Our target is an OmpA family protein from Aquisalimonas sp. 2447, possibly a single domain of it. The site combines a helical face rich in hydrophobic side chains with a neighbouring strand that carries charged ones too.

Here is the target: MPPHEPLLGKLARALEAVEGRIVVAGHTDSQAIRTTRFPSNWHLSLERANSVARQLDERASLSGRLLPEGRGATEPVAGNDTAEGRARNRRVTIEIRTQ

And here is our starting binder, a nanobody: EVQLVESGGGLVQAGGFLRLSCELRGSTFSNDVMAWFRQAPGKEREFVAGMLGDNIHFEFVKGRFTISRDNAKSTVYLQMSSLKPEDTAIYFCARGLRIELPPSASSFDYWGRGTQVTVSS

Predicted starting complex, target first:
Amino acid sequence: MPPHEPLLGKLARALEAVEGRIVVAGHTDSQAIRTTRFPSNWHLSLERANSVARQLDERASLSGRLLPEGRGATEPVAGNDTAEGRARNRRVTIEIRTQ
Amino acid sequence: EVQLVESGGGLVQAGGFLRLSCELRGSTFSNDVMAWFRQAPGKEREFVAGMLGDNIHFEFVKGRFTISRDNAKSTVYLQMSSLKPEDTAIYFCARGLRIELPPSASSFDYWGRGTQVTVSS
Repeated sequence: MPPHEPLLGKLARALEAVEGRIVVAGHTDSQAIRTTRFPSNWHLSLERANSVARQLDERASLSGRLLPEGRGATEPVAGNDTAEGRARNRRVTIEIRTQ
Repeated sequence: EVQLVESGGGLVQAGGFLRLSCELRGSTFSNDVMAWFRQAPGKEREFVAGMLGDNIHFEFVKGRFTISRDNAKSTVYLQMSSLKPEDTAIYFCARGLRIELPPSASSFDYWGRGTQVTVSS
């Protein structure tokens, strides 16, 4: 099993137990993506968010609370000048929004 | 000001047990993520276990470590069992409002100073 699969199940059940909206935000590194399927980093980031949101929704009763969003490359957590930093930026974040 | 204060570290023999404590001062628990990280010499901080709210636990480090919390005491615990020399590290408590996939220290806004755990063979 990939390392994310057991975590997603546990996380989905944890999210069921707390109140609020669940923002699922996708992020990319700064390397430009321009393909027919993903015209921009924003589009790629949104698809990552959608993919995680679908997996959470499959594992727990979260419908109506999941808010997938694309953030493109706008919120880096590491430098984009190294492969390691870029890998760190390619991520999904999940945040509880209570109001 | 929000503070996280770890305690409970020390020297223990392989196969032993420790319970680390992390007291949240200056605030109360809410919809936050509480986590334990560790850092061995020459290595990056590594996620150990995390907890969302007070009802659900999740962890990545083997089934030997369990996170829990006591809301009345504003304290998060890490119960460590079957300790091995490779568990030797500084253990940090962290608090944040978001979860990263894959898990990462960058999602946490508040950190304790750490407590040393040394496991001798």

Every structure and outcome here is computed, and none is measured. Numbering runs sequentially along each chain and follows no antibody scheme.

At the start, the binder's CDR2 loop lies against the target's helical face from L7 to V18, while CDR3 makes backbone hydrogen bonds to V92 and I94 in the target strand. Each variant is made from, and compared with, the best design so far, which I'll call the parent sequence. Substitutions are always in the binder.

We begin with L52I in CDR2, where leucine rests against target A14, L15 and V18. The predicted hold on the target is neither tighter nor looser. Isoleucine keeps L15 and V18 but gives up A14, so the patch seems to accept either hydrophobic shape. The parent sequence stays.

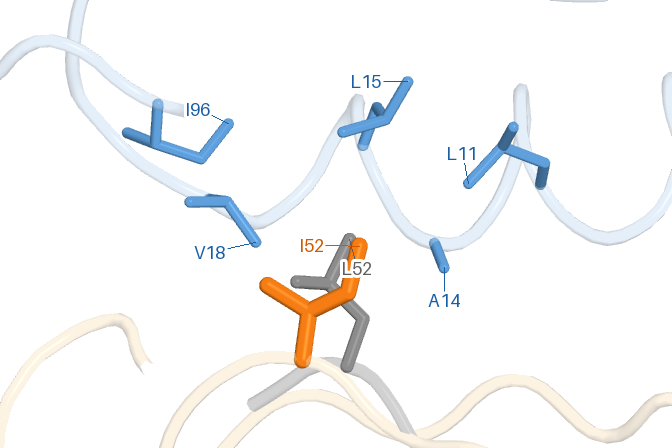
L52I beside target A14, L15 and V18, with the old side chain gray, the new one orange and target residues blue. In every panel, a dashed line is a polar contact in that particular model; the discussion ignores those that don't recur across predictions.

Next is E100Q+S104G+S106W in CDR3. E100 forms salt bridges with target R88 and R91 and touches T93, S104 hydrogen-bonds to R88, and S106 meets target V77. The modelled interaction loses a great deal of strength, and no reliable binding arrangement emerges. Lost polar contacts or the bulk of tryptophan could be responsible, but we can't separate them.

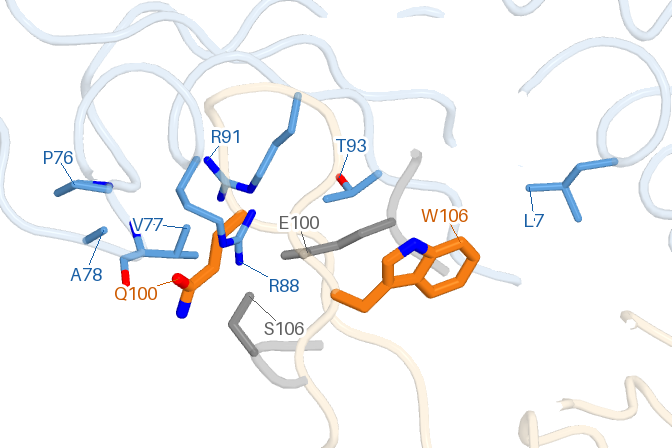
E100Q and S106W overlaid on the parent's pose, near target V77, R88 and R91.

Now take L101D. This CDR3 leucine leans on target L7, and its backbone hydrogen-bonds to target V92. I'd call this a heavy loser for predicted binding. The binder can no longer be placed with confidence, probably because a charged carboxylate is costly to bury in hydrophobic surroundings.

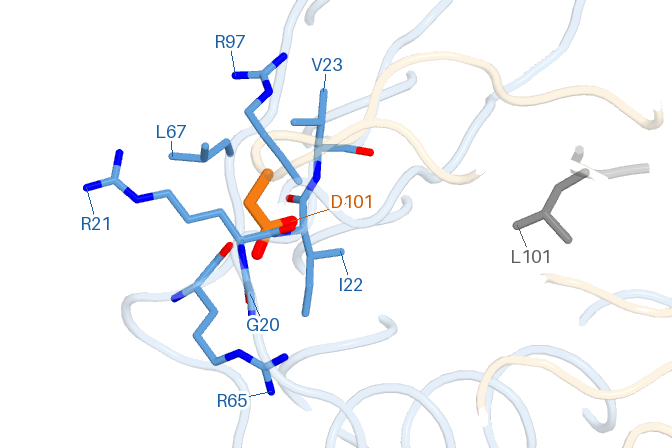
L101D overlaid on the parent's pose, with target G20, R21, I22 and V23 among the residues drawn.

In N31Y+L52I+H57A, the CDR1 asparagine starts against target I96, the leucine against A14, L15 and V18, and the CDR2 histidine just grazes K10. This combination seems to help binding in the prediction. Y31 lies on target V18 and T98, I52 keeps the leucine's partners, and A57 meets target L11, while binder I56 lets go of R13 and A14. Since L52I alone is neutral, I suspect better hydrophobic coverage from position 31, 57 or both. All three substitutions enter the parent sequence.

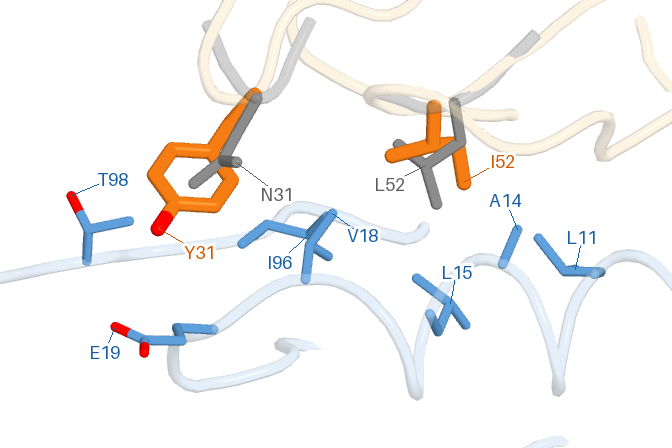
L52I and N31Y with target A14, L15, V18, I96 and T98.

Then comes E100A. In the current parent sequence, the glutamate pairs with target R91 and rests on T93. The binder bearing E100A is predicted to outperform its parent, and we carry it forward. Alanine only brushes target V92 and T93, so the contacts don't explain the gain. Perhaps the salt bridge never repays the cost of stripping water from the glutamate.

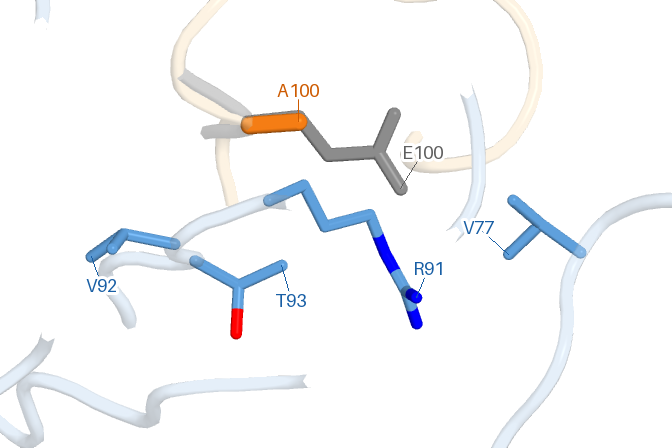
E100A beside target R91, V92 and T93.

Consider N55G+L101F. N55 touches target A14, while L101 now sits among target P3, L11 and I94. The effect on the computed hold is to loosen it. Phenylalanine keeps the backbone bond to V92 and reaches L7, L8, L11 and I94, but glycine merely skims A17 and V18. Binder I52 also loses target V18, and binder F60 loses L7. The larger ring may shift the binder, though the glycine could matter too.

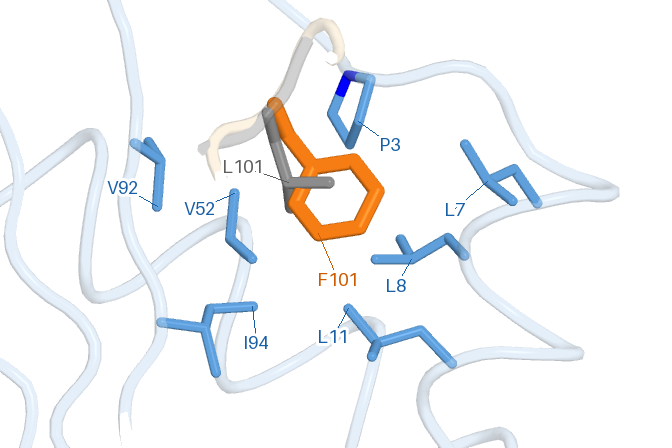
L101F among target P3, L7, L8, L11 and I94.

I52T+I56L+I99L replaces three isoleucines. I52 covers target A14, L15 and V18, I56 lightly touches K10 and A14, and I99 bonds through its backbone to target I94. The predicted interaction loses much of its strength against the parent sequence, leaving no dependable pose. Threonine may be too polar for the helix patch, or leucine may fit beside the strand less well than isoleucine does.

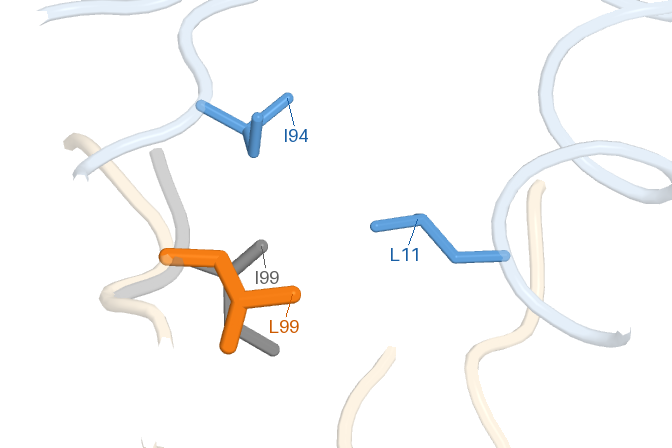
I99L beside target L11 and I94.

We turn to F58V+R98L+L101I. F58 lies on target L7 and L11, R98 forms a salt bridge with target E95, and L101 contacts P3, L11 and I94. I'd call this a loser for modelled binding, by a wide margin. There is no trustworthy complex to inspect, and the missing ring, the missing charge and the altered branching at 101 are all plausible causes.

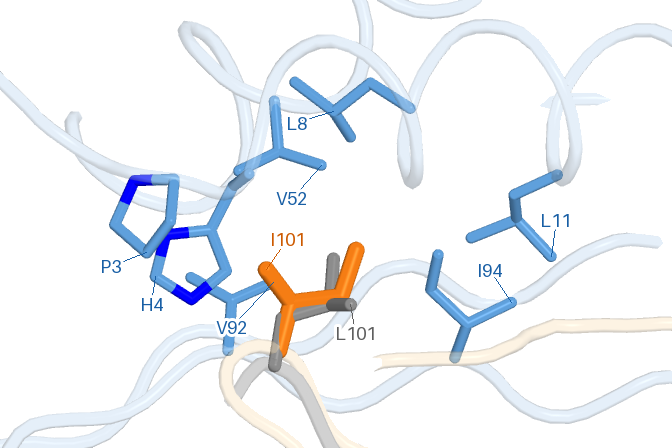
L101I among target P3, L8, L11, V92 and I94.

What about P102L? This CDR3 proline has no consistent contact with the target. The substitution seems to hurt predicted binding severely, and the binder finds no convincing placement. Direct contacts can't account for that. Proline restricts the backbone, so my inference is that it shapes the loop that presents binder L101.

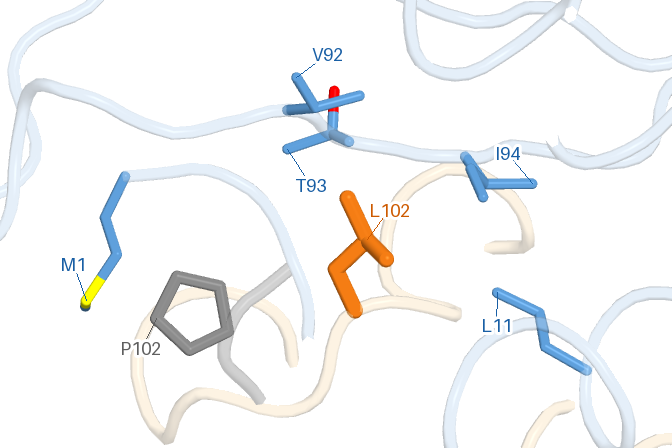
P102L overlaid on the parent's pose, with target M1, L11, V92 and I94.

In I56Q+F58L+R98N, the isoleucine starts out grazing target K10 and A14, the phenylalanine covers L7 and L11, and the arginine pairs with E95. This binder is predicted to underperform the parent sequence. Q56 now meets A14 and A17, L58 shifts to K10, L11 and A14, and N98 touches T93 and E95 without a salt bridge. Binder I52 loses target V18. The new contacts may not compensate for the charge pair and the ring on L7.

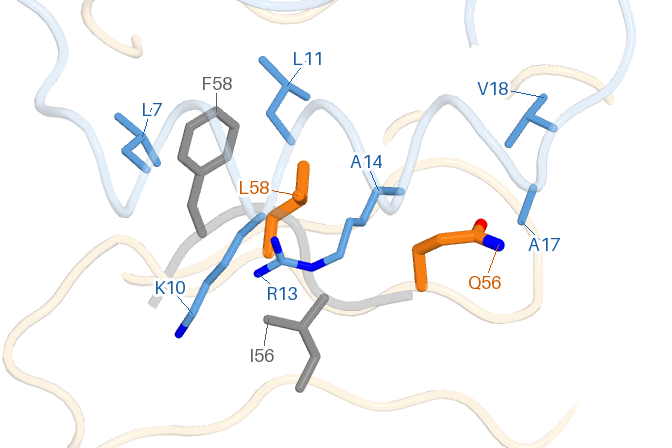
F58L and I56Q along target L7, K10, L11, A14 and A17.

Y31E+F58I changes two aromatic residues: the tyrosine on target V18, I96 and T98, and the phenylalanine on L7 and L11. The expected hold is far looser, and the binder's position becomes uncertain. A charge facing largely nonpolar neighbours could be the trouble, as could reduced coverage of the helix.

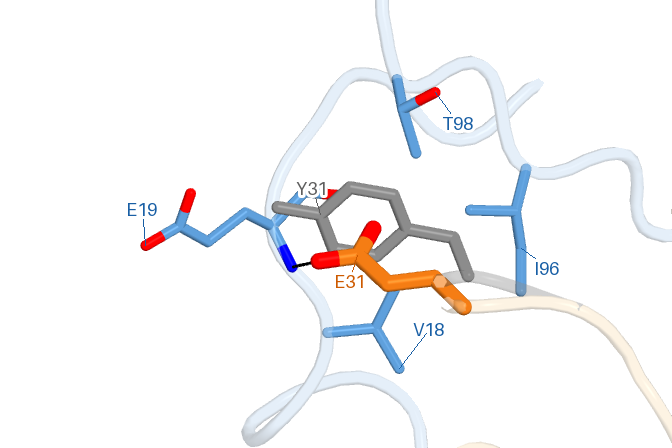
Y31E near target V18, E19, I96 and T98.

Now L101A, at the leucine that contacts target P3, L11 and I94 and bonds through its backbone to V92. The computed interaction is much weaker than the parent's, with no reliable pose. Alanine adds no charge and can make the same backbone bond, which suggests that the leucine's hydrophobic bulk itself is needed.

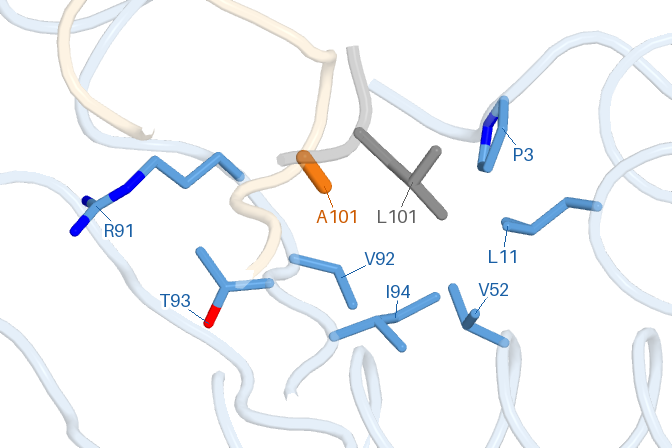
L101A overlaid on the parent's pose, among target P3, L11, V92 and I94.

Next is I56D+F58W+L97Y. I56 brushes target K10 and A14, F58 rests on L7 and L11, and L97 skims I94, E95 and I96. I'd call this a loser for predicted binding. Tryptophan keeps both target leucines and adds K10, while D56 only grazes A14 and Y97 stays as peripheral as the leucine. The contacts offer no clear explanation.

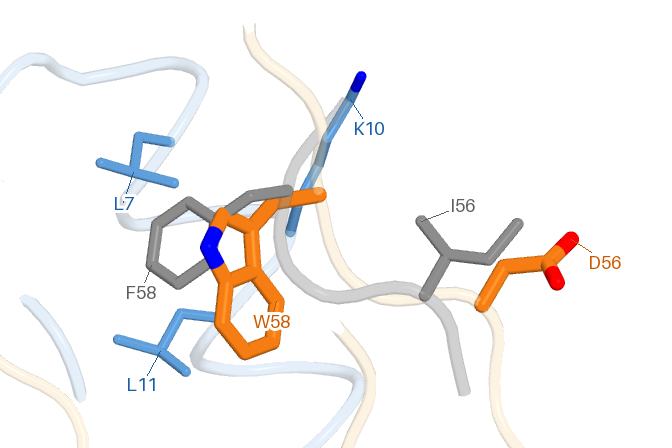
F58W and I56D with target L7, K10 and L11.

Take A57Y+S106D, where the alanine touches target L11 and the serine touches target V77. This pair seems to help modelled binding. Tyrosine spans L7 and L11, and aspartate keeps V77 while adding a salt bridge to target R88. Binder I99 and L101 gain contact with L11 and L7 respectively, though binder I52 leaves L15 and V18, and F58 leaves L11. The aromatic packing, the charge pair or both may supply the gain. Both substitutions join the parent sequence.

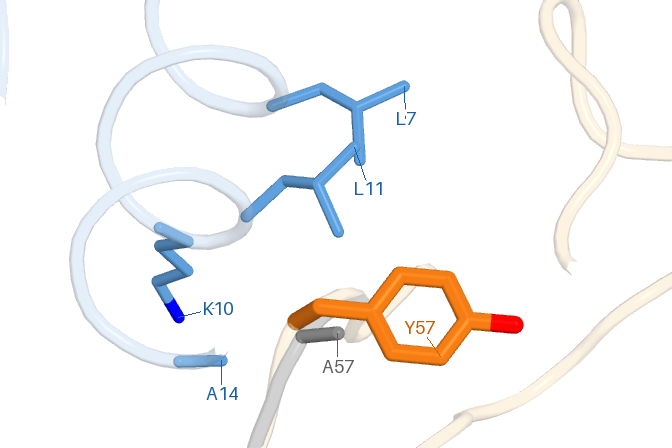
A57Y beside target L7, K10, L11 and A14.

In L97R+L101V+P102A, L97 starts in light contact with target I94, E95 and I96, L101 nestles against P3, L7 and L11, and P102 just reaches M1 and R90. This binder is predicted to underperform its parent by a long way. Valine keeps the backbone bond and touches P3, V92 and I94, but misses both helix leucines. R97 and A102 remain marginal, while binder I52 picks up target I96 and binder R98 pairs with target E75. Valine may be too short, and losing the proline may compound that.

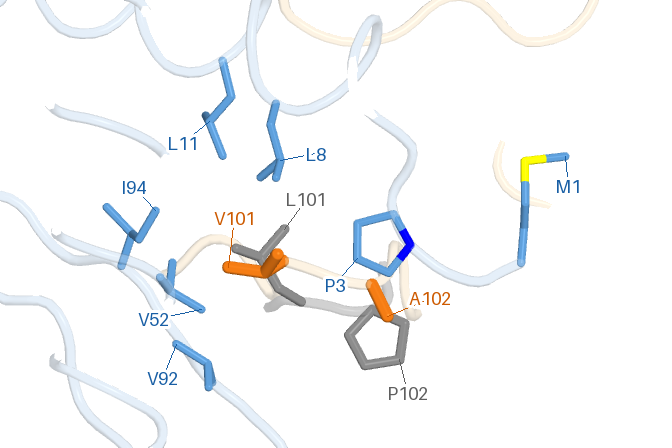
L101V and P102A with target M1, P3, L11, V92 and I94.

We move to I99T. This CDR3 isoleucine rests its side chain on target L11 and hydrogen-bonds through its backbone to target I94. The modelled hold becomes much looser, and the binder has no well-defined position. Threonine keeps the beta branching that suits a strand, but it is smaller and polar, so I infer that the hydrophobic fit against L11 matters as well as the backbone pairing.

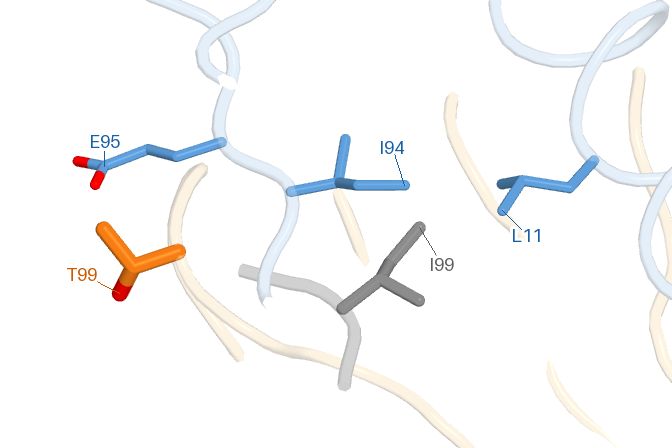
I99T overlaid on the parent's pose, beside target L11, I94 and E95.

Now consider Y31N+D54E+L101E. Y31 lies on target V18 and T98, D54 has no regular partner, and L101 contacts target P3, L7 and L11. The predicted interaction is far weaker than the parent's, with no credible pose. A buried charge at 101 is a likely cause, given L101D, although removing the tyrosine may contribute.

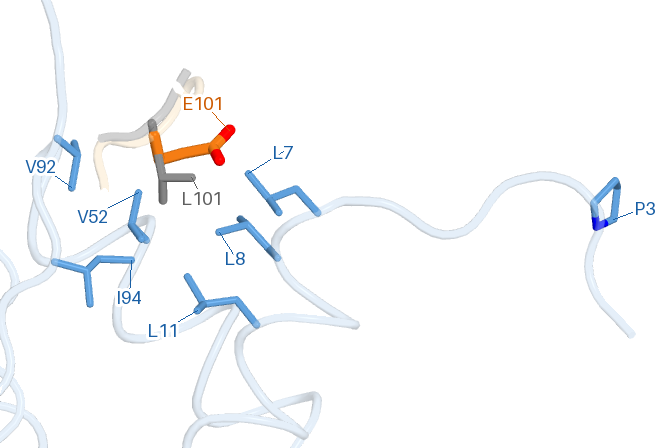
L101E among target P3, L7, L8, L11, V92 and I94.

The best design overall is the A57Y+S106D variant, which differs from the start by N31Y+L52I+H57Y+E100A+S106D. It is predicted to bind far better than the starting nanobody, and its interface is modelled with confidence.

Here is its sequence: EVQLVESGGGLVQAGGFLRLSCELRGSTFSYDVMAWFRQAPGKEREFVAGMIGDNIYFEFVKGRFTISRDNAKSTVYLQMSSLKPEDTAIYFCARGLRIALPPSADSFDYWGRGTQVTVSS

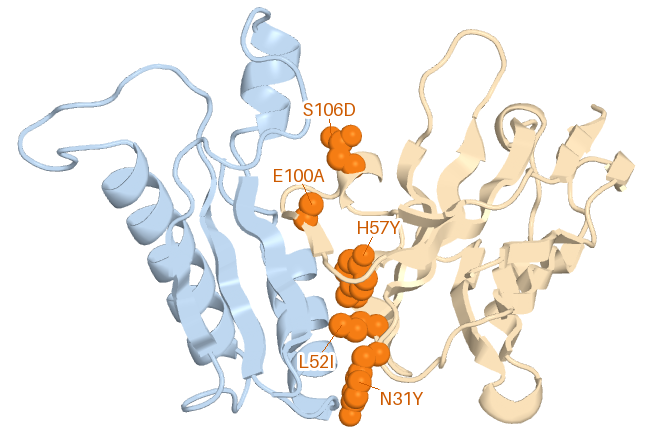
The whole final complex, with the target pale blue, the binder pale orange and the side chains that differ from the start as orange spheres.

So what does this target want from a binder? The predictions favor a CDR3 that pairs its backbone with target V92 and I94 while presenting hydrophobic side chains to target P3, L7 and L11. That means isoleucine at binder position 99 and leucine at 101, with proline at 102 probably holding the loop in shape. At 100, alanine is preferred to glutamate, even at the price of a salt bridge.

Around that core, they favor aromatic coverage, with binder Y57 and F58 on the helix leucines and Y31 on target V18 and T98. Charges find their place at the edges, where binder R98 pairs with target E95, D106 with target R88, and E59 with target K10. These assignments are less certain, because no variant tests any of them alone.

Above all, the predictions argue against putting a charge or a small side chain at 101, making 99 polar, or replacing the proline at 102. Even other hydrophobic residues at 58, 99 and 101 appear only in variants predicted to bind worse, though always alongside other substitutions, so this site seems to ask for the right shape as well as a nonpolar surface.